Variants of a minibinder against a spider CD80-like protein

The target was a CD80-like immunoglobulin C2-set domain-containing protein from Araneidae, possibly a single domain of it.

Target sequence: MTVFVPAQTMDVKFDTTPNKLNVSCEATGLFPRPKLKLYRLLLKERTPAIVKDASIAISNSRDTYNTSLYKTFEHDELSIPGTTGFECVVEIPGTNYQRRKRVAYYADVTNSEDHQASRNLNFILFVSTALCILHRNI

Starting binder sequence: QNIKKAEFIEEIEFEGFKPKLFKAESNDPDIGYILIARQDDENDTTEVIFVGKEPPTEEQLKRAAEILKELLEIPNQ

Predicted starting complex, target first:
Amino acid sequence: MTVFVPAQTMDVKFDTTPNKLNVSCEATGLFPRPKLKLYRLLLKERTPAIVKDASIAISNSRDTYNTSLYKTFEHDELSIPGTTGFECVVEIPGTNYQRRKRVAYYADVTNSEDHQASRNLNFILFVSTALCILHRNI
Amino acid sequence: QNIKKAEFIEEIEFEGFKPKLFKAESNDPDIGYILIARQDDENDTTEVIFVGKEPPTEEQLKRAAEILKELLEIPNQ
């Protein structure tokens, strides 16, 4: 067991435009140098899939590190069946420390009008917006 | 982006599942209610969020509970 400082805060945020979903993760106040990862959660396959080519930033302020991760998805990337949420993981290499946030949403309706593709897209967009606002206020 | 405010209404009890229901103010007419189910476990947080025009039905509550369970069962990497 090595000495380390766990994350003071950790947050996952979503922001949507008509054609894109922006996913960001933040973790603050860690020591030593942390590592931040983003996964897509694939419910039917019950596996997380690592998100590649995300933009990652890290800064050091005196005693601790802050890190953030940002990835933009096009709507057609997200309309692929099996993707329903995201998981952000921060870890401190050399320790067994991990902190994890999983966020997903779902709308399952038994109604006479089922626009599954459109509903799935809208649900993802709505959850992203709602999550961002609620996390900021709570 | 379209949710300006969310006002807590109640915590719903449904077969051991205790999500929180909020009334949303939004420019999007399809965003009226927000249902949030959250499970915290040490360093892990899992959330399932439903957004809809109407308050959630029993079927939607059941589905939200199933999704939360499925998320909790996905292996940690």

All structures and binding effects were computed, and none was measured experimentally.

The first variant had glutamate in place of binder Val51, a fourth-strand residue that grazed target Phe123. The edit was predicted to be severely damaging. No reliable pose emerged, possibly because a charge suited this nonpolar surface poorly.

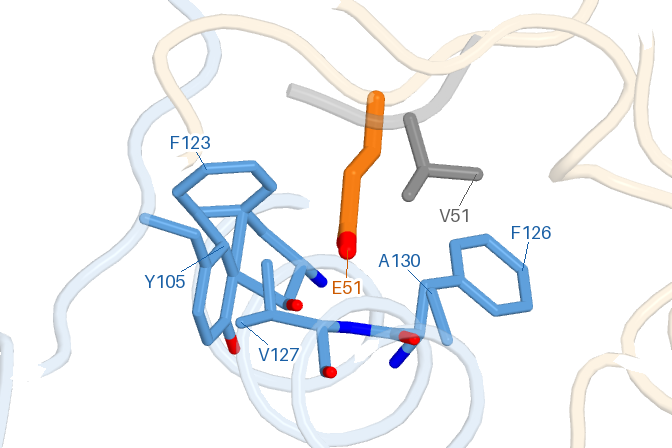
Glutamate (orange) in place of Val51 (gray), overlaid on the parent's pose near target Tyr105, Phe123 and Val127 (blue). In every panel, a dashed line is a polar contact in that particular model; a bond that most other predictions lack is treated as absent in the text.

Glutamate in place of Gln60 altered a residue of the binder's helix that lightly touched target Asp108. This was predicted to be highly damaging. The pose became uncertain, plausibly through repulsion between the two carboxylates.

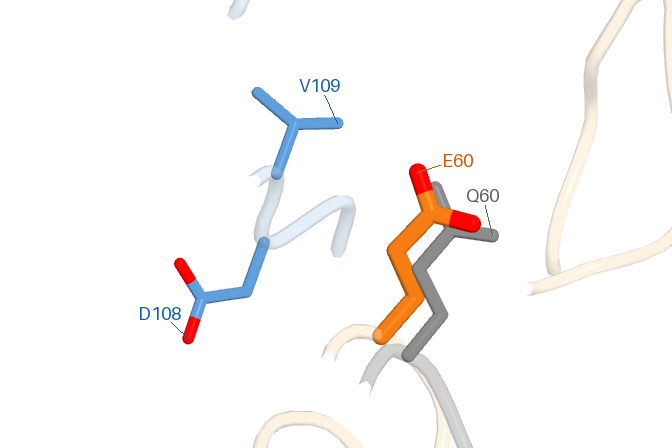
Glutamate in place of Gln60, overlaid on the parent's pose near target Asp108 and Val109.

Glutamine was tried in place of binder Pro75, a loop residue whose backbone hydrogen-bonded to target Arg102. The variant was predicted to be damaging. Gln75 made no consistent contact, and binder Ile74 and Asn76 also lost their bonds to Arg102, despite new bonds elsewhere. Proline's rigid ring may have held the loop in position.

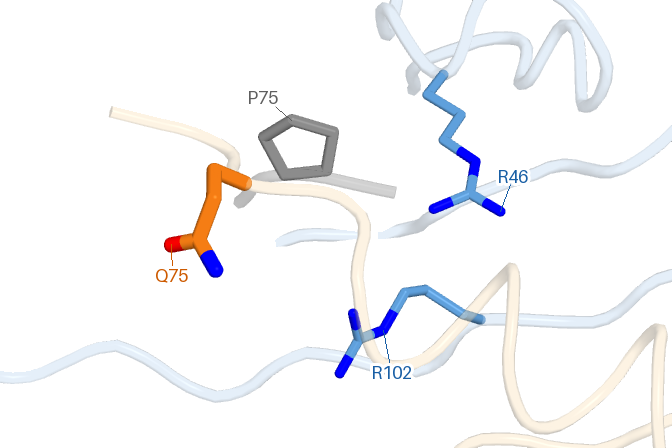
Glutamine in place of Pro75, with target Arg46 and Arg102.

Methionine in place of binder Ile74 changed a loop residue that lay against target Leu41, Arg46, Thr47, Pro48 and Arg102, and bonded to Arg102 through its backbone. The edit was predicted to be advantageous, and this variant became the parent. Met74 kept those contacts and added target Leu43, probably because its longer, flexible chain reached further across the patch.

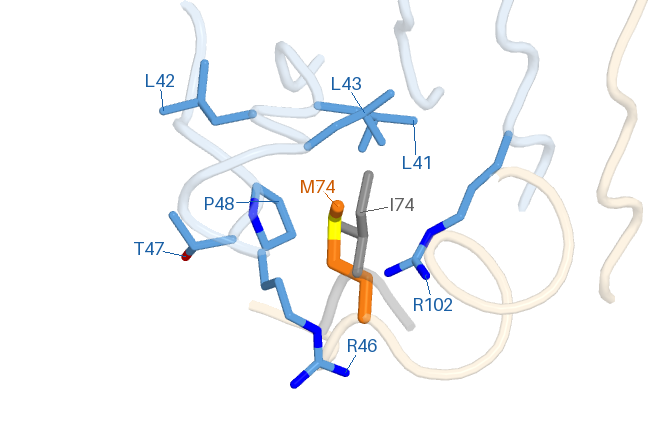
Methionine in place of Ile74, with target Leu41, Leu43, Arg46, Pro48 and Arg102.

Glutamine in place of Phe50 removed a fourth-strand binder ring that rested on target Tyr106. The change was predicted to be strongly damaging. No dependable pose was found, suggesting that a polar amide could not replace the aromatic packing.

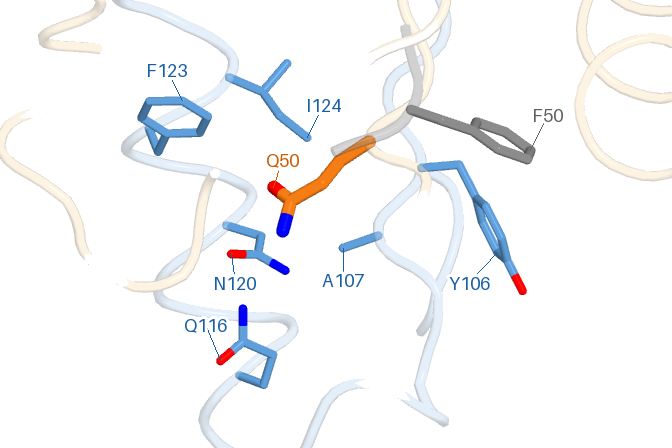
Glutamine in place of Phe50, overlaid on the parent's pose near target Tyr106, Ala107 and Phe123.

One variant combined histidine in place of Asn43, isoleucine in place of Val51 and leucine in place of Met74. Binder Asn43 had touched target Gln98, Arg99 and Arg100, Val51 had contacted Tyr106 and Ile124, and Met74 had covered the Leu41 patch. The combination was predicted to be severely damaging. It gave no trustworthy pose, and no single edit could be blamed.

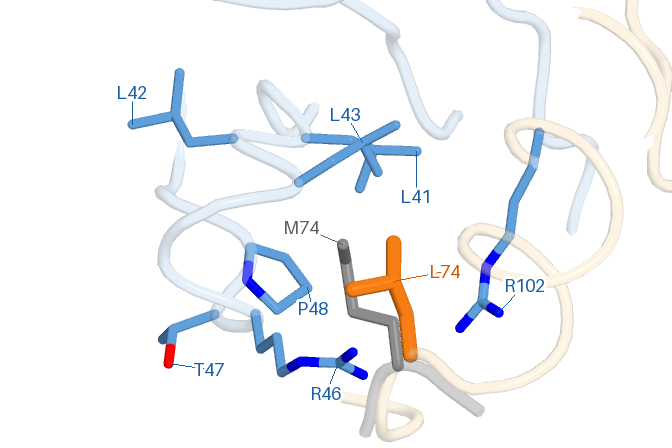
Leucine in place of Met74, with target Leu41, Leu43, Arg46 and Arg102.

Aspartate in place of binder Asn43 altered a loop residue that lay against target Arg99 and hydrogen-bonded to the Gln98 and Arg100 backbones. This was predicted to be tolerated, with no clear change, and the parent was kept. Asp43 still touched Arg99 and bonded to it instead, while binder Asp44 traded its salt bridge to Arg100 for a hydrogen bond and packing. Gains and losses apparently balanced.

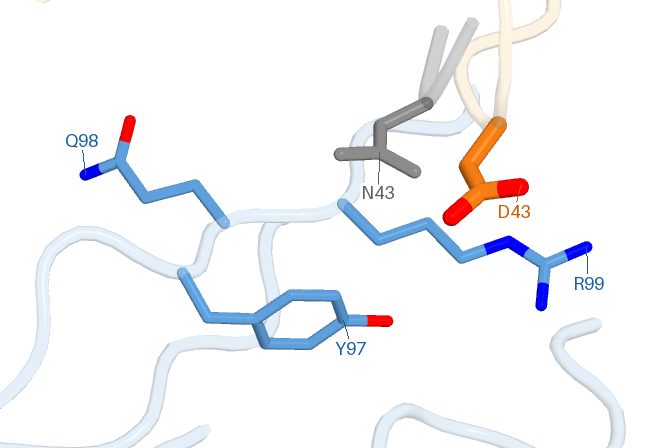
Aspartate in place of Asn43, with target Tyr97, Gln98 and Arg99.

Alanine in place of Thr45 shortened a fourth-strand binder residue that touched target Lys101 and paired, backbone to backbone, with Arg100 and Arg102. It was predicted to be damaging. Those contacts survived, but the pose shifted and binder Arg38 approached the like-charged Lys101. Threonine's branching or hydroxyl may have mattered.

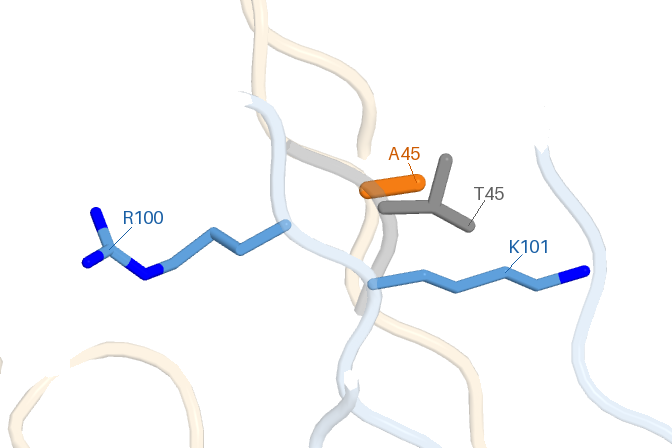
Alanine in place of Thr45, with target Arg100 and Lys101.

Phenylalanine in place of Ile34, glutamate in place of Ile49 and tryptophan in place of Pro75 were tested together. Binder Ile34 had touched target Phe123 and Val127, Ile49 had touched Ile124 and paired with Ala104 and Tyr106, and Pro75 had bonded to Arg102. The set was predicted to be highly damaging. The pose was unresolved, and added bulk, added charge or the lost proline could each have contributed.

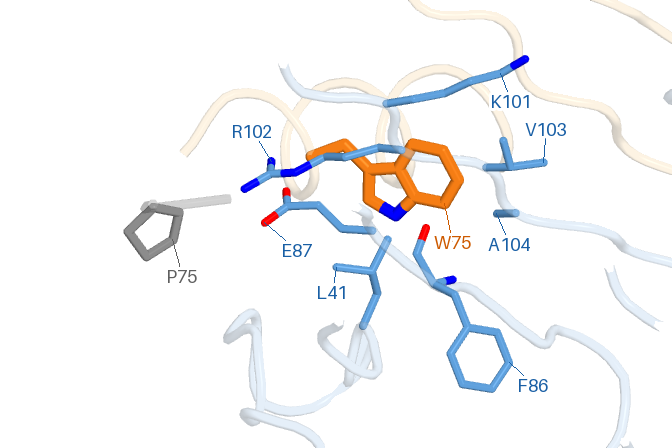
Tryptophan in place of Pro75, overlaid on the parent's pose near target Leu41 and Arg102.

Valine in place of binder Thr45 revisited the residue contacting target Arg100, Lys101 and Arg102. The edit was predicted to be damaging. Val45 kept the same contacts, so these did not explain the result. Because valine retains threonine's branched shape, the hydroxyl missing from both valine and alanine was the likelier factor.

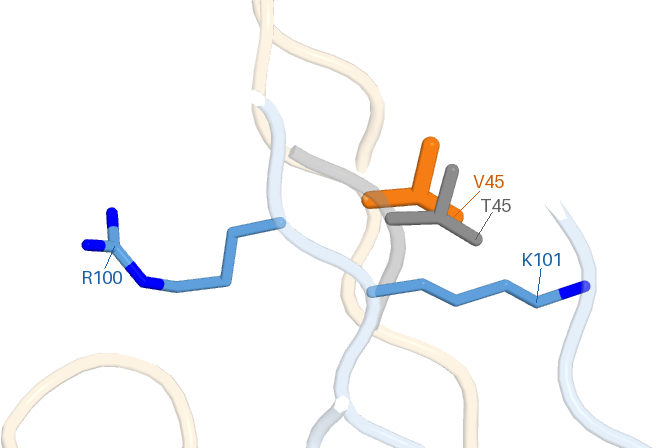
Valine in place of Thr45, with target Arg100 and Lys101.

Another variant carried lysine in place of Glu47, glutamate in place of Ile49 and isoleucine in place of Glu73. Binder Glu47 had paired with target Arg102 and Ala104, Ile49 had joined the same pairing and touched Ile124, and Glu73 had formed a salt bridge with Arg46. These edits were predicted to be strongly damaging. The pose moved, Lys47 added contact with target Val103, Glu49 lost its backbone bonds, and Ile73 merely rested on Arg46. Disrupted strand pairing was a plausible cause, though no edit was isolated.

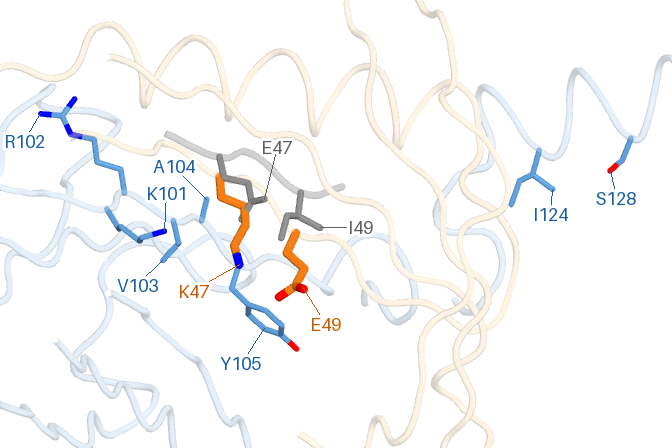
Glutamate in place of Ile49 and lysine in place of Glu47, with target Lys101, Val103, Ala104 and Ile124.

Leucine in place of Ala6 enlarged a first-strand binder residue that brushed target Leu134. It was predicted to be severely damaging. No reliable pose remained, perhaps because the site had too little room.

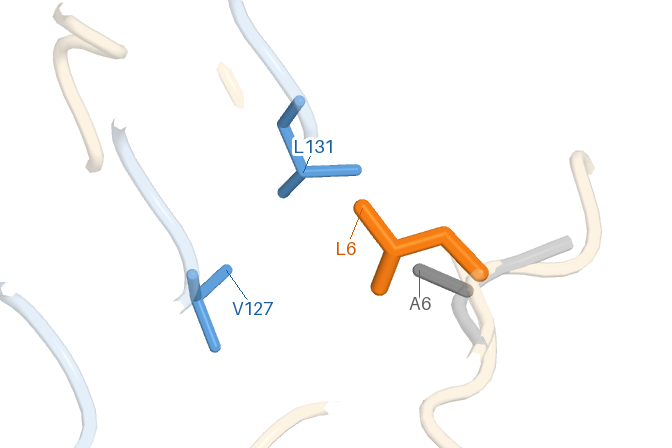
Leucine in place of Ala6, overlaid on the parent's pose near target Val127 and Leu131.

Tyrosine in place of Leu71 changed a binder helix residue that touched target Leu41 and Leu43 and bonded to Arg102 through its backbone. The edit was predicted to be highly damaging. The pose could not be established, and the large, polar-tipped ring may have fitted poorly against the leucines.

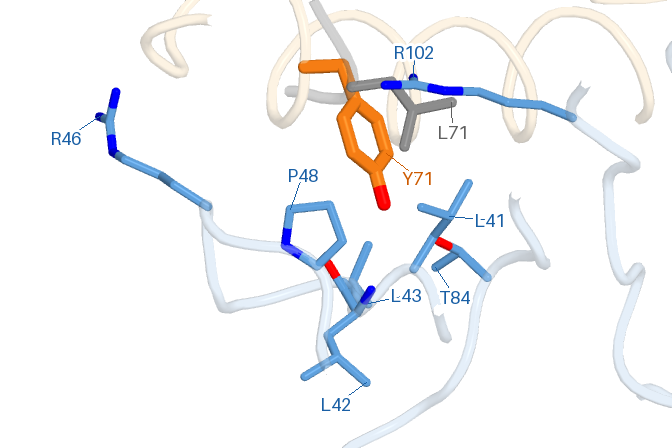
Tyrosine in place of Leu71, with target Leu41, Leu43 and Arg102.

Glutamate in place of Asp44, phenylalanine in place of Val48 and valine in place of Ile49 all fell in the binder's fourth strand. Asp44 had formed a salt bridge with target Arg100, Val48 had grazed Ala104, and Ile49 had contacted Ala104, Tyr106 and Ile124. Together they were predicted to be damaging. In a shifted pose, Phe48 lay along target residues 104 to 106 and Val49 met Val127, but the salt bridges to Arg100 and Arg46 disappeared. The extra packing apparently did not compensate.

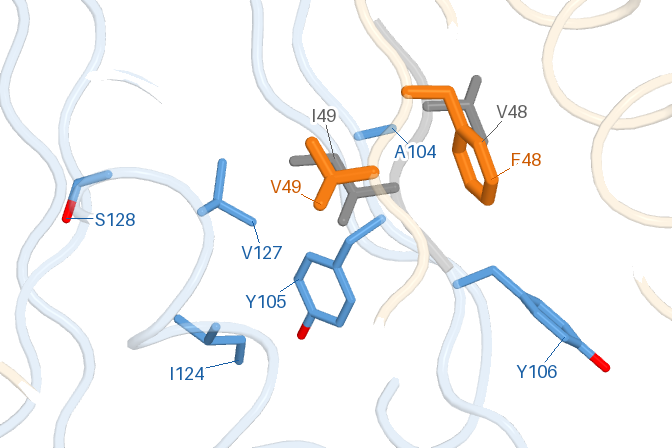
Valine in place of Ile49 and phenylalanine in place of Val48, with target Ala104, Tyr105, Tyr106 and Val127.

Tyrosine in place of Thr46 enlarged a fourth-strand binder residue that only skimmed target Arg102. This was predicted to be advantageous, and the variant became the parent. Tyr46 lay against Arg102, while binder Asp44 gained contacts with target Arg100 and Asn43 lost one. The ring probably offered arginine's flat, charged group a favorable surface.

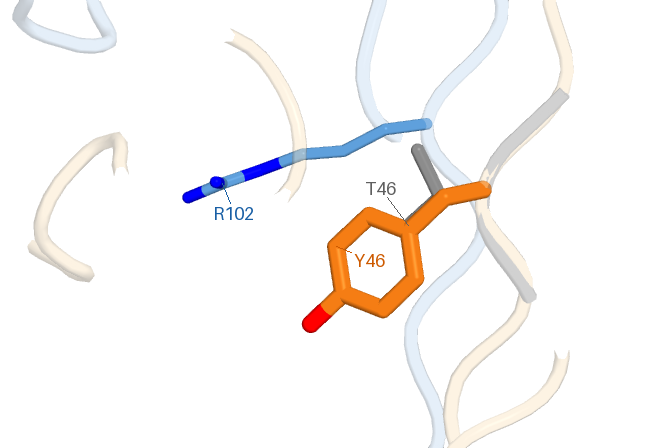
Tyrosine in place of Thr46, with target Arg102.

Tyrosine in place of Phe22, valine in place of Thr45 and tryptophan in place of Tyr46 came next. Binder Phe22, on the second strand, had touched target Leu131, Thr45 had contacted Arg100, Lys101 and Arg102, and Tyr46 had rested on Arg102. The variant was predicted to be severely damaging. No credible pose emerged. Val45 had been unfavorable alone, but the other edits could not be judged separately.

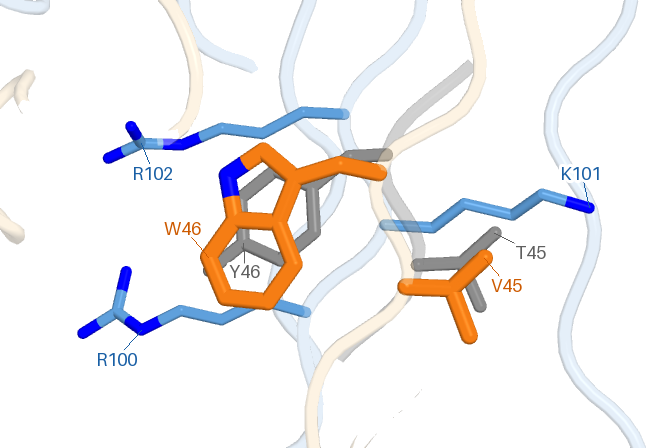
Valine in place of Thr45 and tryptophan in place of Tyr46, with target Arg100, Lys101 and Arg102.

Leucine in place of Asn2, threonine in place of Val51 and valine in place of Ala64 formed another variant. Binder loop residue Asn2 had grazed target Asn122, Phe123 and Phe126, Val51 had touched Tyr105 and Ile124 and paired with Tyr106, and helix residue Ala64 had brushed Tyr106. The combination was predicted to be advantageous and became the parent. Leu2 settled on target Ile124 and Leu125, Thr51 extended the backbone pairing to Asp108, and Val64 pressed against Tyr106. Added nonpolar contact and longer pairing may both have helped, but their contributions were not separated.

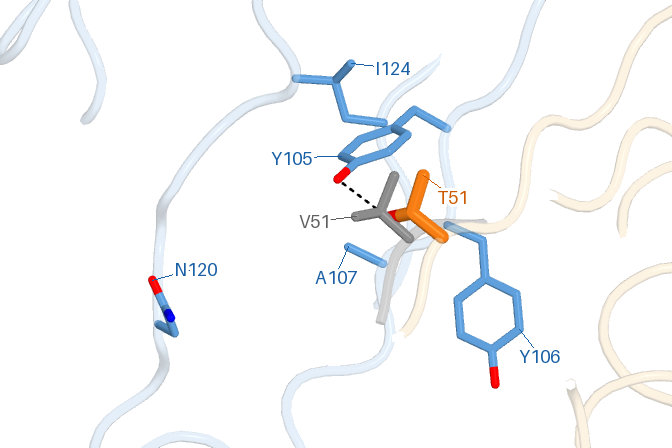
Threonine in place of Val51, with target Tyr105, Tyr106, Ala107 and Ile124.

Leucine in place of Glu70 altered a binder helix residue in marginal contact with target Leu43. The edit was predicted to be tolerated, with essentially no change, and was not carried forward. Leu70 lay against target Leu43 and Arg46, but the added contact brought no evident benefit.

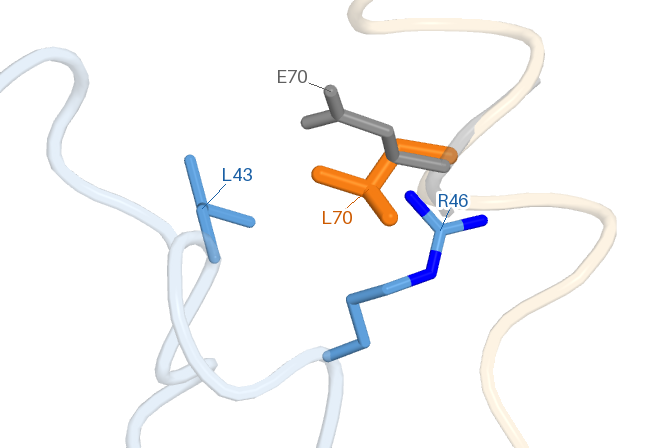
Leucine in place of Glu70, with target Leu43 and Arg46.

The best design carried Leu2, Tyr46, Thr51, Val64 and Met74. It was predicted to be far better than the starting binder, and its interface was modelled with confidence.

Final binder sequence: QLIKKAEFIEEIEFEGFKPKLFKAESNDPDIGYILIARQDDENDTYEVIFTGKEPPTEEQLKRVAEILKELLEMPNQ

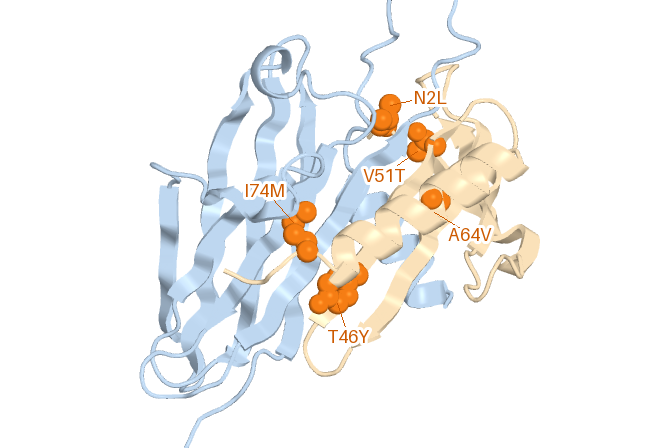
The final complex, with the target pale blue, the binder pale orange and side chains differing from the start as orange spheres.

Overall, the predictions favored a binder strand that paired through positions 45, 47, 49 and 51 with the target backbone from Arg100 to Asp108. Along it they favored threonine at 45, tyrosine at 46 against target Arg102, and phenylalanine at 50 against target Tyr106. Binder Leu71 and Met74 suited the nonpolar patch around target Leu41, Pro75 appeared to support the loop's bonds to Arg102, and neutral Gln60 suited target Asp108. Leu2, Thr51 and Val64 were supported only as a group.

The predictions argued against glutamate at binder positions 51 and 60, and possibly 49, where it was tested only in combinations. They also disfavored leucine at 6, tyrosine at 71, glutamine at 50 or 75, and removal of the Thr45 hydroxyl.